Designing a minibinder against a DUF1963 domain-containing protein

The target is a DUF1963 domain-containing protein from Bacillota.

Target sequence: MTSYHMIFKNGYSGSLNKCGGLPTHLPEVWPQIDGTDLSFLFQLYCDEEKLNIPNTLCIQGYQLFEEGDYNSDIVVIQLPPNAKENIQQIGLSCPISPDYAGGDIEFEIVEETNIFEENEKNGIDVFASKLLGWHSENDFEEGNAFLGWLRDESPFVIGANCHCCLLVNAKGEVVTKFL

Starting binder sequence: SMAFLKALMDEFSEKDMELAARKGASPEAVDALRDVKRRFDAVAAQGSTPELLKQAYDLSEERRQLAKGIQRQ

Predicted complex (target, then binder):
């Protein structure tokens, strides 16, 4: 089964898939927790190959960043195909992590199997931040489809030291589950 | 699978101790993290029946909630 493992580059070359900076397209409502604006962390754009979500231009991750620390789990939102371009460069940027200044997200194709122990035997790291590939079916509510997950390591700081699973429910809504 | 959950719990147990130190967590919070890992390991050692897997997933979630409490302090 094809998996797309994320490679976090230093610096930007105009890729739509990136960590850091400001979002390329704007959400209708900037994400908040308790009236406090969150900081933009990453964006991943939909395509037919590795991120195919109905009626969705991209997904974006946000976090509450205060006084040098991350004070929330990653909040993921979907943007519709008609989202407006962020021409004026507005919003709040997350200062990603102490050891990564930001850049493009590139992808490496990795062929995974549907059996965890076989992947491990073959030296395949299924825990890597990725789109598609092997996942544990026991981790998901019935009817949710696996999009990928984010590992709790640079550039991602995931609140309670866990994986952030990216899922889509039967209504076509992106949801998260933390493992 | 139980092997998958054990790999996650081993990784997060180490990271949880680093988090607890960084946040200055109480001895009681540190003890709770160590206790959930000990109980997880005891379940994992018994086998991988559906009932044991459910217990292991519940303990994994208990660990996550304890770590979340430490991060928020």
């Amino acid at each position: 089964m094809t998996s797309y493992h994320m490679i976090f580059k230093n610096g930007y070359s105009g890729s739509l898939n990136k960590c850091g900076g400001l979002p390329t397209h704007l959400p209708e409502v900037w994400p908040q927790i308790d009236g406090t604006d969150l900081s933009f962390l990453f964006q991943l754009y939909c395509d037919e190959e590795k991120l195919n979500i109905p009626n969705t231009l991209c997904i974006q991750g946000y976090q509450l960043f205060e006084e040098g620390d991350y004070n929330s789990d990653i909040v993921v939102i979907q943007l519709p195909p008609n989202a407006k371009e962020n021409i004026q460069q507005i919003g709040l940027s997350c200062p990603i992590s102490p050891d990564y200044a930001g850049g493009d997200i590139e992808f490496e194709i990795v062929e995974e199997t549907n059996i965890f122990e076989e992947n491990e035997k073959n030296g395949i790291d299924v825990f890597a931040s990725k789109l598609l590939g092997w996942h544990s079916e026991n981790d998901f509510e019935e009817g949710n489809a696996f999009l990928g997950w984010l590992r709790d390591e640079s550039p991602f700081v995931i609140g309670a030291n866990c994986h952030c699973c990216l899922l889509v429910n039967a209504k076509g809504e992106v949801v998260t589950k933390f493992l | 699978s139980m092997a998958f959950l054990k790999a996650l719990m081993d990784e997060f147990s180490e990271k949880d101790m680093e988090l607890a130190a960084r946040k200055g967590a109480s001895p009681e919070a540190v003890d709770a993290l160590r206790d959930v890992k000990r109980r997880f390991d005891a379940v994992a050692a018994q086998g991988s029946t559906p009932e044991l897997l459910k217990q292991a997933y519940d303990l994994s979630e208990e660990r996550r909630q304890l770590a979340k409490g430490i991060q928020r302090q």

All structures and binding outcomes here are computational predictions, and none comes from an experiment.

1. How would you characterise the predicted effect of K23L/E61P/R63I on the starting design? Prediction: greatly impaired binding. In the starting design, binder Lys23 forms a salt bridge with target Asp69, and binder Arg63 hydrogen-bonds to the backbone of target Ala160 and Asn161. Leucine and isoleucine side chains can do neither, while proline at 61 may disrupt the binder's third helix. The variant cannot be placed reliably on the target, and the blame cannot be divided among its mutations. The starting design remains the running best.

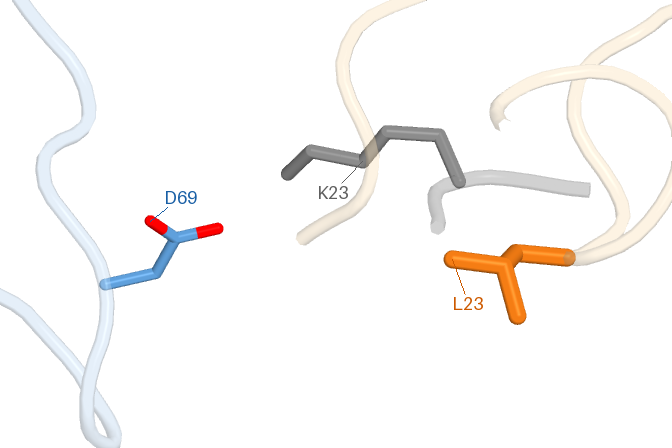
K23L near target Asp69, with the variant laid onto the earlier design's pose, the old side chain in gray, the new in orange and target residues in blue. Dashes in these pictures mark polar contacts in a single prediction; a bond that most other predictions lack is treated as absent in the text.

2. What is F4A/K15Y expected to do to affinity for the target? Prediction: it reduces it sharply. Binder Phe4, in the first helix, lies against target Phe116, Phe127, Trp134, Ser136 and Trp149, of which alanine reaches only Phe116 and Trp134. Binder Tyr15 still rests on target Asn161 but lacks the hydrogen bonds that Lys15 makes to that residue and to the Asp152 backbone. Either loss could matter, and neither mutation is kept.

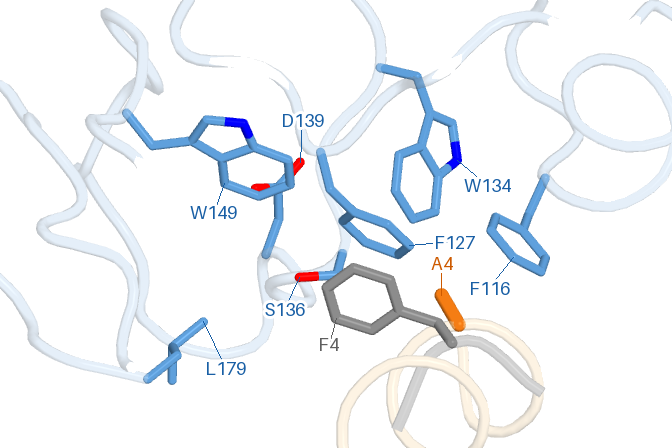
F4A among target residues including Phe116, Phe127, Trp134 and Trp149.

3. Is the S1K/E11G/R64I variant a predicted improvement over the running best? Prediction: no, it is a step backward. Binder positions 1 and 11 go from grazing the target to having no stable contact, and glycine may weaken the first helix. In the third helix, Ile64 keeps Arg64's contact with target Cys162 but trades Phe178 for Leu179. The whole binder also shifts on the target, making the cause hard to locate. The variant is dropped.

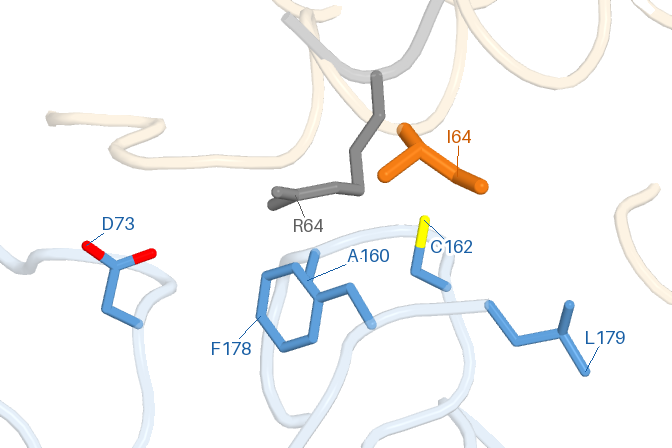
R64I with target Asp73, Cys162, Phe178 and Leu179.

4. Is F4L/A7E/K15I likely to make the binder stickier toward the target? Prediction: no, likely far less sticky. No dependable bound arrangement emerges, so only the old contacts offer clues. Binder Ala7 sits against target Phe127, where a charged glutamate may fit poorly. Isoleucine at 15 cannot replace lysine's side-chain hydrogen bond, and leucine at 4 changes the shape presented to the target's aromatic patch. The starting design stays.

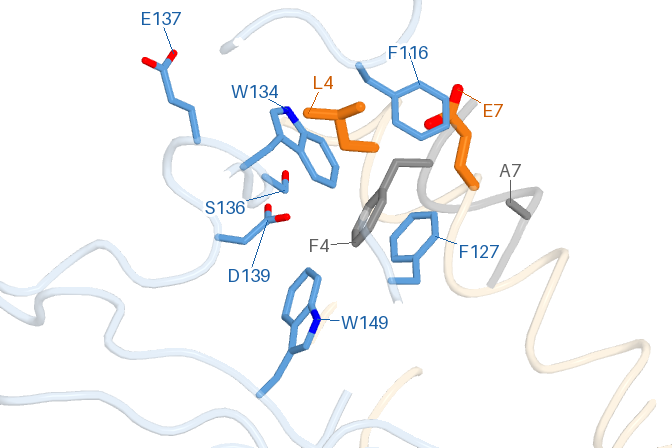
F4L and A7E with target residues including Phe116, Phe127 and Trp134.

5. Is F12Q a predicted gain-of-affinity mutation? Prediction: yes, affinity improves. Binder Phe12, in the first helix, rests against target Asn161 and Cys162, whereas Gln12 hydrogen-bonds to the backbone of Asn161 and Leu179. This suggests that the site offers polar backbone groups that an amide can satisfy and a phenyl ring cannot. The gain comes even though binder Arg63 loses its bond to target Asn161. F12Q becomes the running best.

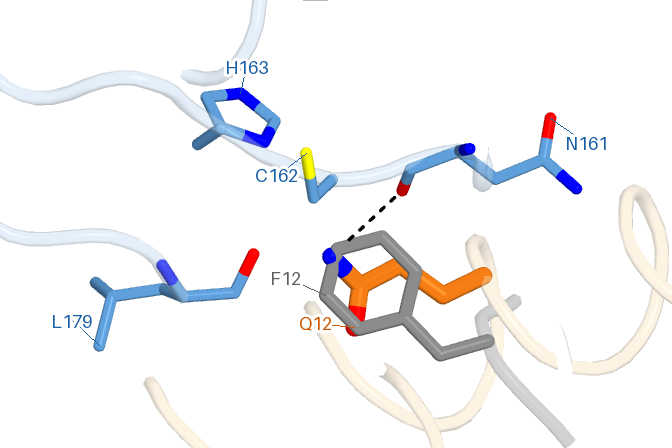
F12Q beside target Asn161, Cys162, His163 and Leu179.

6. How would you characterise the predicted outcome of Q12S/A67L? Prediction: strongly impaired binding. Binder Ser12 only brushes target Asn161, and the backbone bonds made by Gln12 disappear, probably because serine is too short. Binder Leu67 lies on target Ala160 just as Ala67 does, so its extra bulk finds no new partner. The lost bonds are a plausible cause, though crowding at 67 cannot be excluded. Gln12 and Ala67 stay.

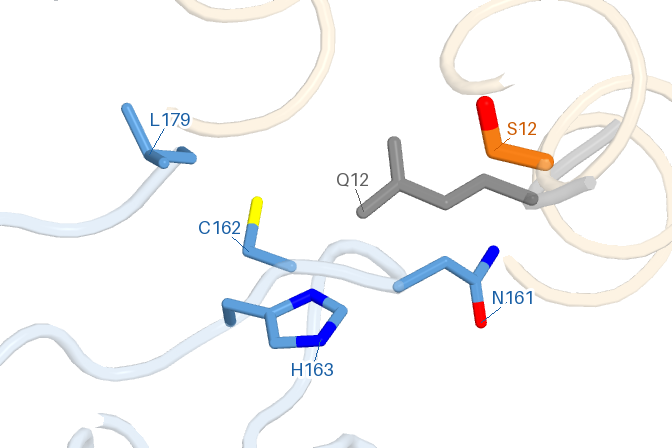
Q12S with target Asn161, Cys162, His163 and Leu179.

7. What does D16E do to predicted affinity? Prediction: it lowers it greatly. Binder Asp16, in the first helix, hydrogen-bonds to target Asn161, while glutamate merely leans against it. Binder Gln12 and Lys15 also lose their bonds to Asn161, and binder Arg63 loses its bond to target Ala160. The charge is unchanged, so one extra methylene appears enough to upset the network around this target loop. Asp16 is retained.

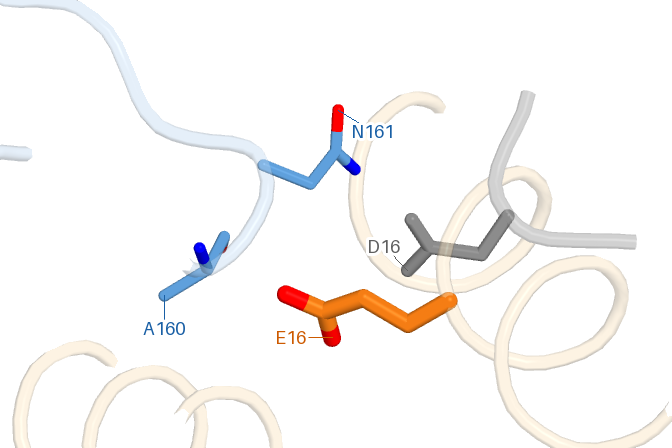
D16E next to target Ala160 and Asn161.

8. Is the D16Q variant expected to bind better than the running best? Prediction: no, it is a long step backward. Binder Gln16 makes no bond to target Asn161 and hardly reaches Ala160. Binder Gln12 loses its own bond to Asn161, and a new salt bridge from binder Arg22 to target Asp69 does not make up the difference. Both the charged and the neutral longer side chain fare badly, which points to aspartate's short reach as the useful feature. Asp16 again stays.

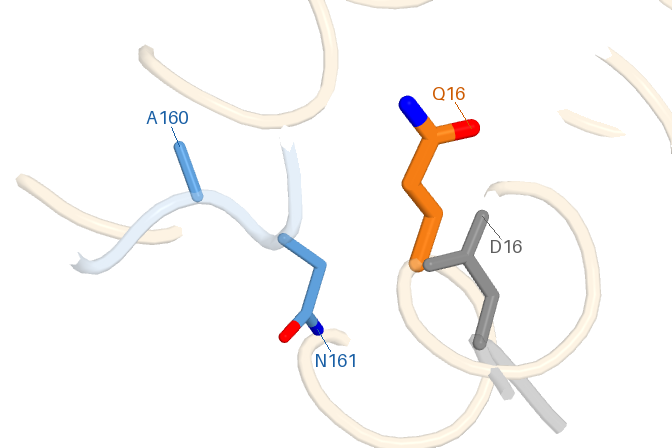
D16Q next to target Ala160 and Asn161.

9. Is F4N/A42E likely to make the binder stickier? Prediction: yes, likely stickier. Binder Asn4 gives up most of phenylalanine's contacts and sits against target Trp134 and Ser136. Meanwhile binder Leu8 gains contact with target Ser136 and His163, and binder Tyr57 with target Lys177, so the smaller residue may let its neighbours settle better. Position 42, in the second helix, has no lasting target contact before or after, but an indirect contribution remains possible. Evidently a large aromatic group at 4 is not required. Both mutations join the running best.

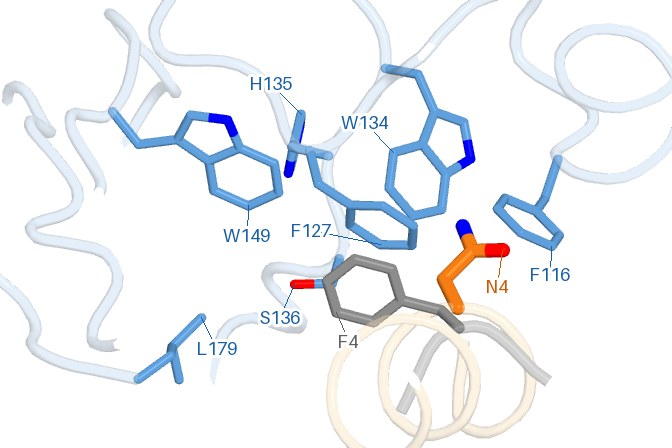
F4N with target residues including Phe127, Trp134, His135 and Ser136.

10. Is R63Q predicted to be a gain-of-affinity mutation? Prediction: no, it reduces affinity severely. Binder Arg63 hydrogen-bonds to the backbone of target Ala160, and with glutamine in its place the complex has no trustworthy modelled structure. Glutamine can donate hydrogen bonds too, so arginine's length or positive charge is probably what counts. This fits the earlier variant containing R63I, and here the position is tested alone. Arg63 stays.

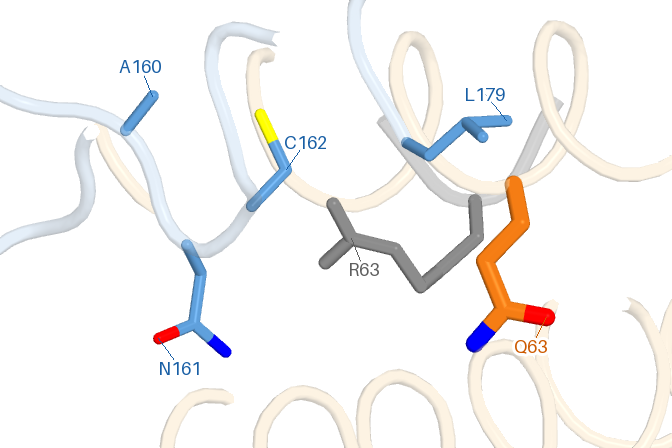
R63Q with target Ala160, Asn161, Cys162 and Leu179.

11. How would you characterise the predicted outcome of E11N/D31N/Q71E? Prediction: improved binding. Binder Asn11 keeps Glu11's contact with target Phe127 but gives up a salt bridge with Arg151. Near the binder's C-terminus, Glu71 keeps the hydrogen bond to the target Ala160 backbone that Gln71 makes in the running best, while bringing a negative charge close to target Asp152. Binder position 31 stays off the interface, and binder Ala7 gains contact with target Trp134. These contacts do not readily explain the gain, and no single mutation can take the credit. All three are carried forward.

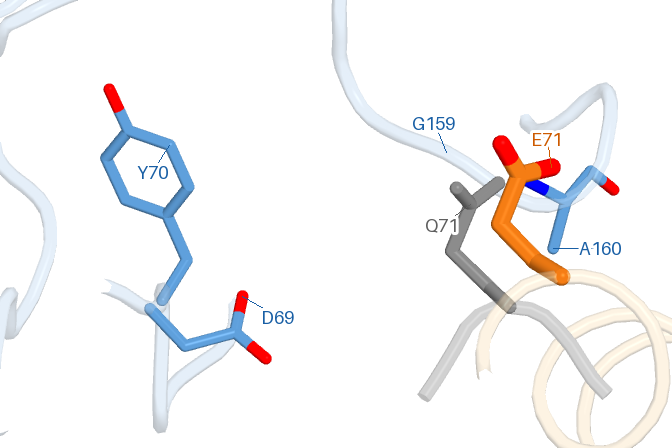
Q71E with target Asp69, Tyr70, Gly159 and Ala160.

12. What is L53N expected to do to affinity? Prediction: it leaves it about the same. Binder Leu53, early in the third helix, only skims target Asp139, and asparagine similarly skims Asn138 and Glu141. With so little contact at this edge of the interface, a swap from nonpolar to polar seems to matter little. The running best keeps Leu53.

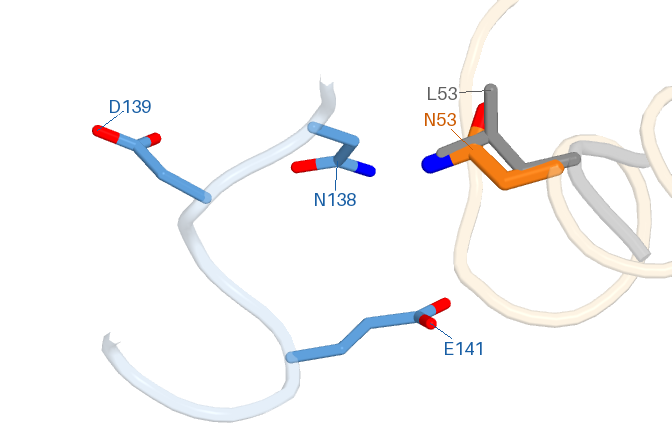
L53N near target Asn138, Asp139 and Glu141.

13. Is the K68Q variant a predicted improvement over the running best? Prediction: no, it is on par. Binder Lys68 forms a salt bridge with target Asp73 and lies against Ala160, while glutamine loses the bridge and scarcely meets Ala160. The bridge thus seems dispensable, perhaps because binder Arg64 also pairs with Asp73 in the running best. The mutation is not adopted.

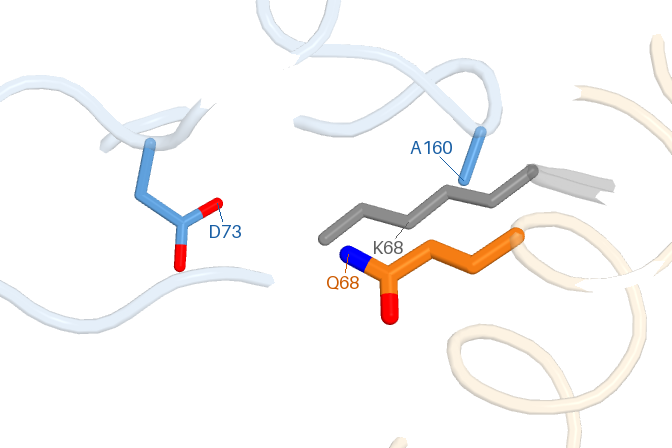
K68Q with target Asp73 and Ala160.

14. Is L53H likely to make the binder stickier? Prediction: no, likely unchanged. Binder His53 does more than leucine, hydrogen-bonding to target Asn138 and resting against Asn138 and Phe140, which binder Pro50 now touches as well. Elsewhere, binder Lys68 loses contact with target Ala160. New contacts at the rim may do little more than replace interactions with water, so a busier interface need not be a better one. Leu53 remains.

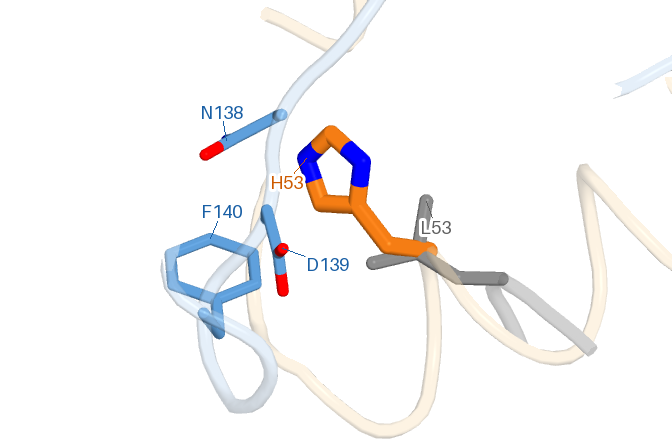
L53H near target Asn138, Asp139 and Phe140.

15. Is N4Q/L8F/R64Y a predicted gain-of-affinity combination? Prediction: no, it reduces affinity greatly. Binder Gln4 keeps the bond that Asn4 now makes to the target His135 backbone and adds one to Glu137. Binder Phe8 keeps Leu8's contacts and also reaches target Trp149. However, binder Tyr64 loses arginine's salt bridge with target Asp73, and the bonds from binder Gln12 to target Leu179 and from binder Asp16 to target Asn161 vanish. The larger residues at 4 and 8 may displace the first helix, though their effect cannot be separated from that of R64Y. None is kept.

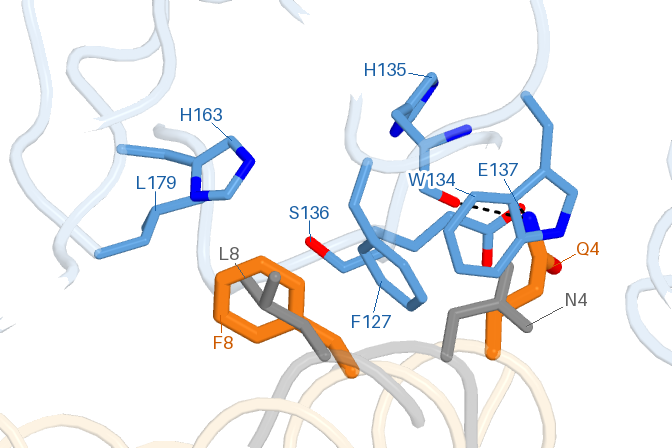
L8F and N4Q with target residues including Phe127, His135, Glu137 and His163.

16. How would you characterise the predicted outcome of L8N/L19F? Prediction: heavily impaired binding. Binder Leu8 nestles among target Phe127, Ser136, His163 and Leu179, and asparagine loses the last two. Binder Asn4 and Lys15 also lose their hydrogen bonds to target His135 and Asn161, respectively. Binder position 19 makes only glancing contact with target Asn161 as either residue. A polar group in Leu8's largely nonpolar site is the likelier cause, though it is not tested alone. The running best stands.

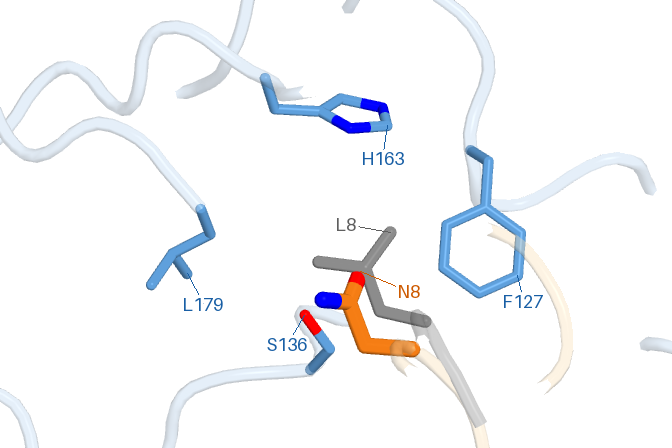
L8N among target Phe127, Ser136, His163 and Leu179.

17. What does N4Y/K15V/S60W do to predicted affinity? Prediction: it reduces it drastically. The variant finds no convincing position on the target, so any explanation is tentative. Tyrosine replaces the small binder amide that bonds to target His135, valine at 15 is a weaker helix former than lysine beside target Asn161, and tryptophan may overfill the space where binder Ser60 just meets target Leu179. The variant is set aside.

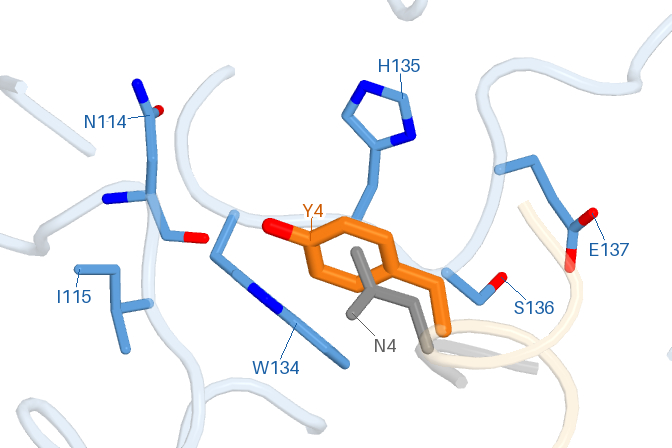
N4Y, with the variant laid onto the earlier design's pose, near target residues including Trp134, His135, Ser136 and Glu137.

The overall best is the design from variant 11, carrying F4N/E11N/F12Q/D31N/A42E/Q71E. It is predicted to bind far better than the starting design, and its interface is modelled with confidence.

Final binder sequence: SMANLKALMDNQSEKDMELAARKGASPEAVNALRDVKRRFDEVAAQGSTPELLKQAYDLSEERRQLAKGIERQ

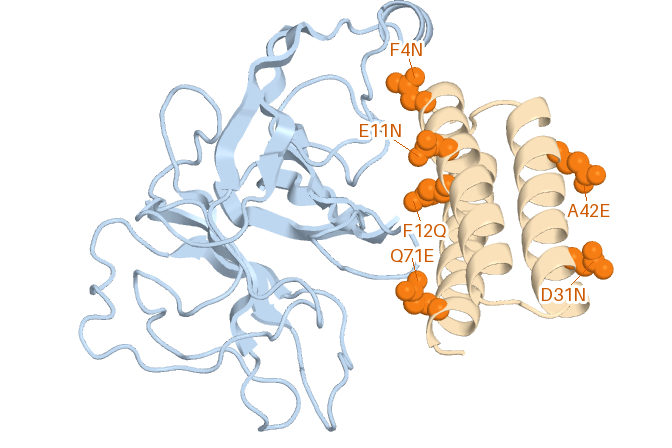
The whole final complex, with the target in pale blue, the binder in pale orange and the side chains that differ from the start as orange spheres.

What does this target want from a binder? The predictions favor precise hydrogen bonding around its Ala160 and Asn161 loop, supplied by the binder's first and third helices. The clearest evidence comes from single mutations: glutamine at binder position 12 to reach the target backbone at Asn161 and Leu179, a short aspartate at 16 for Asn161, and arginine at 63 for the Ala160 backbone.

Less certainly, because these positions change only in combination, the predictions favor a compact asparagine at binder position 4 beside target Trp134 and His135, and leucine at 8 against target Phe127 and Leu179. They also support keeping the binder's alanines at 7 and 67, Lys15 beside target Asn161, and Arg64 between target Asp73 and Phe178. Binder Tyr57 contacts target Glu137, Lys177 and Leu179 but is never varied, while binder positions 53 and 68 tolerate the changes tried. The predictions argue against lengthening residue 16, shortening residue 63, or adding bulk and extra contacts at the expense of the hydrogen bonds around target Asn161.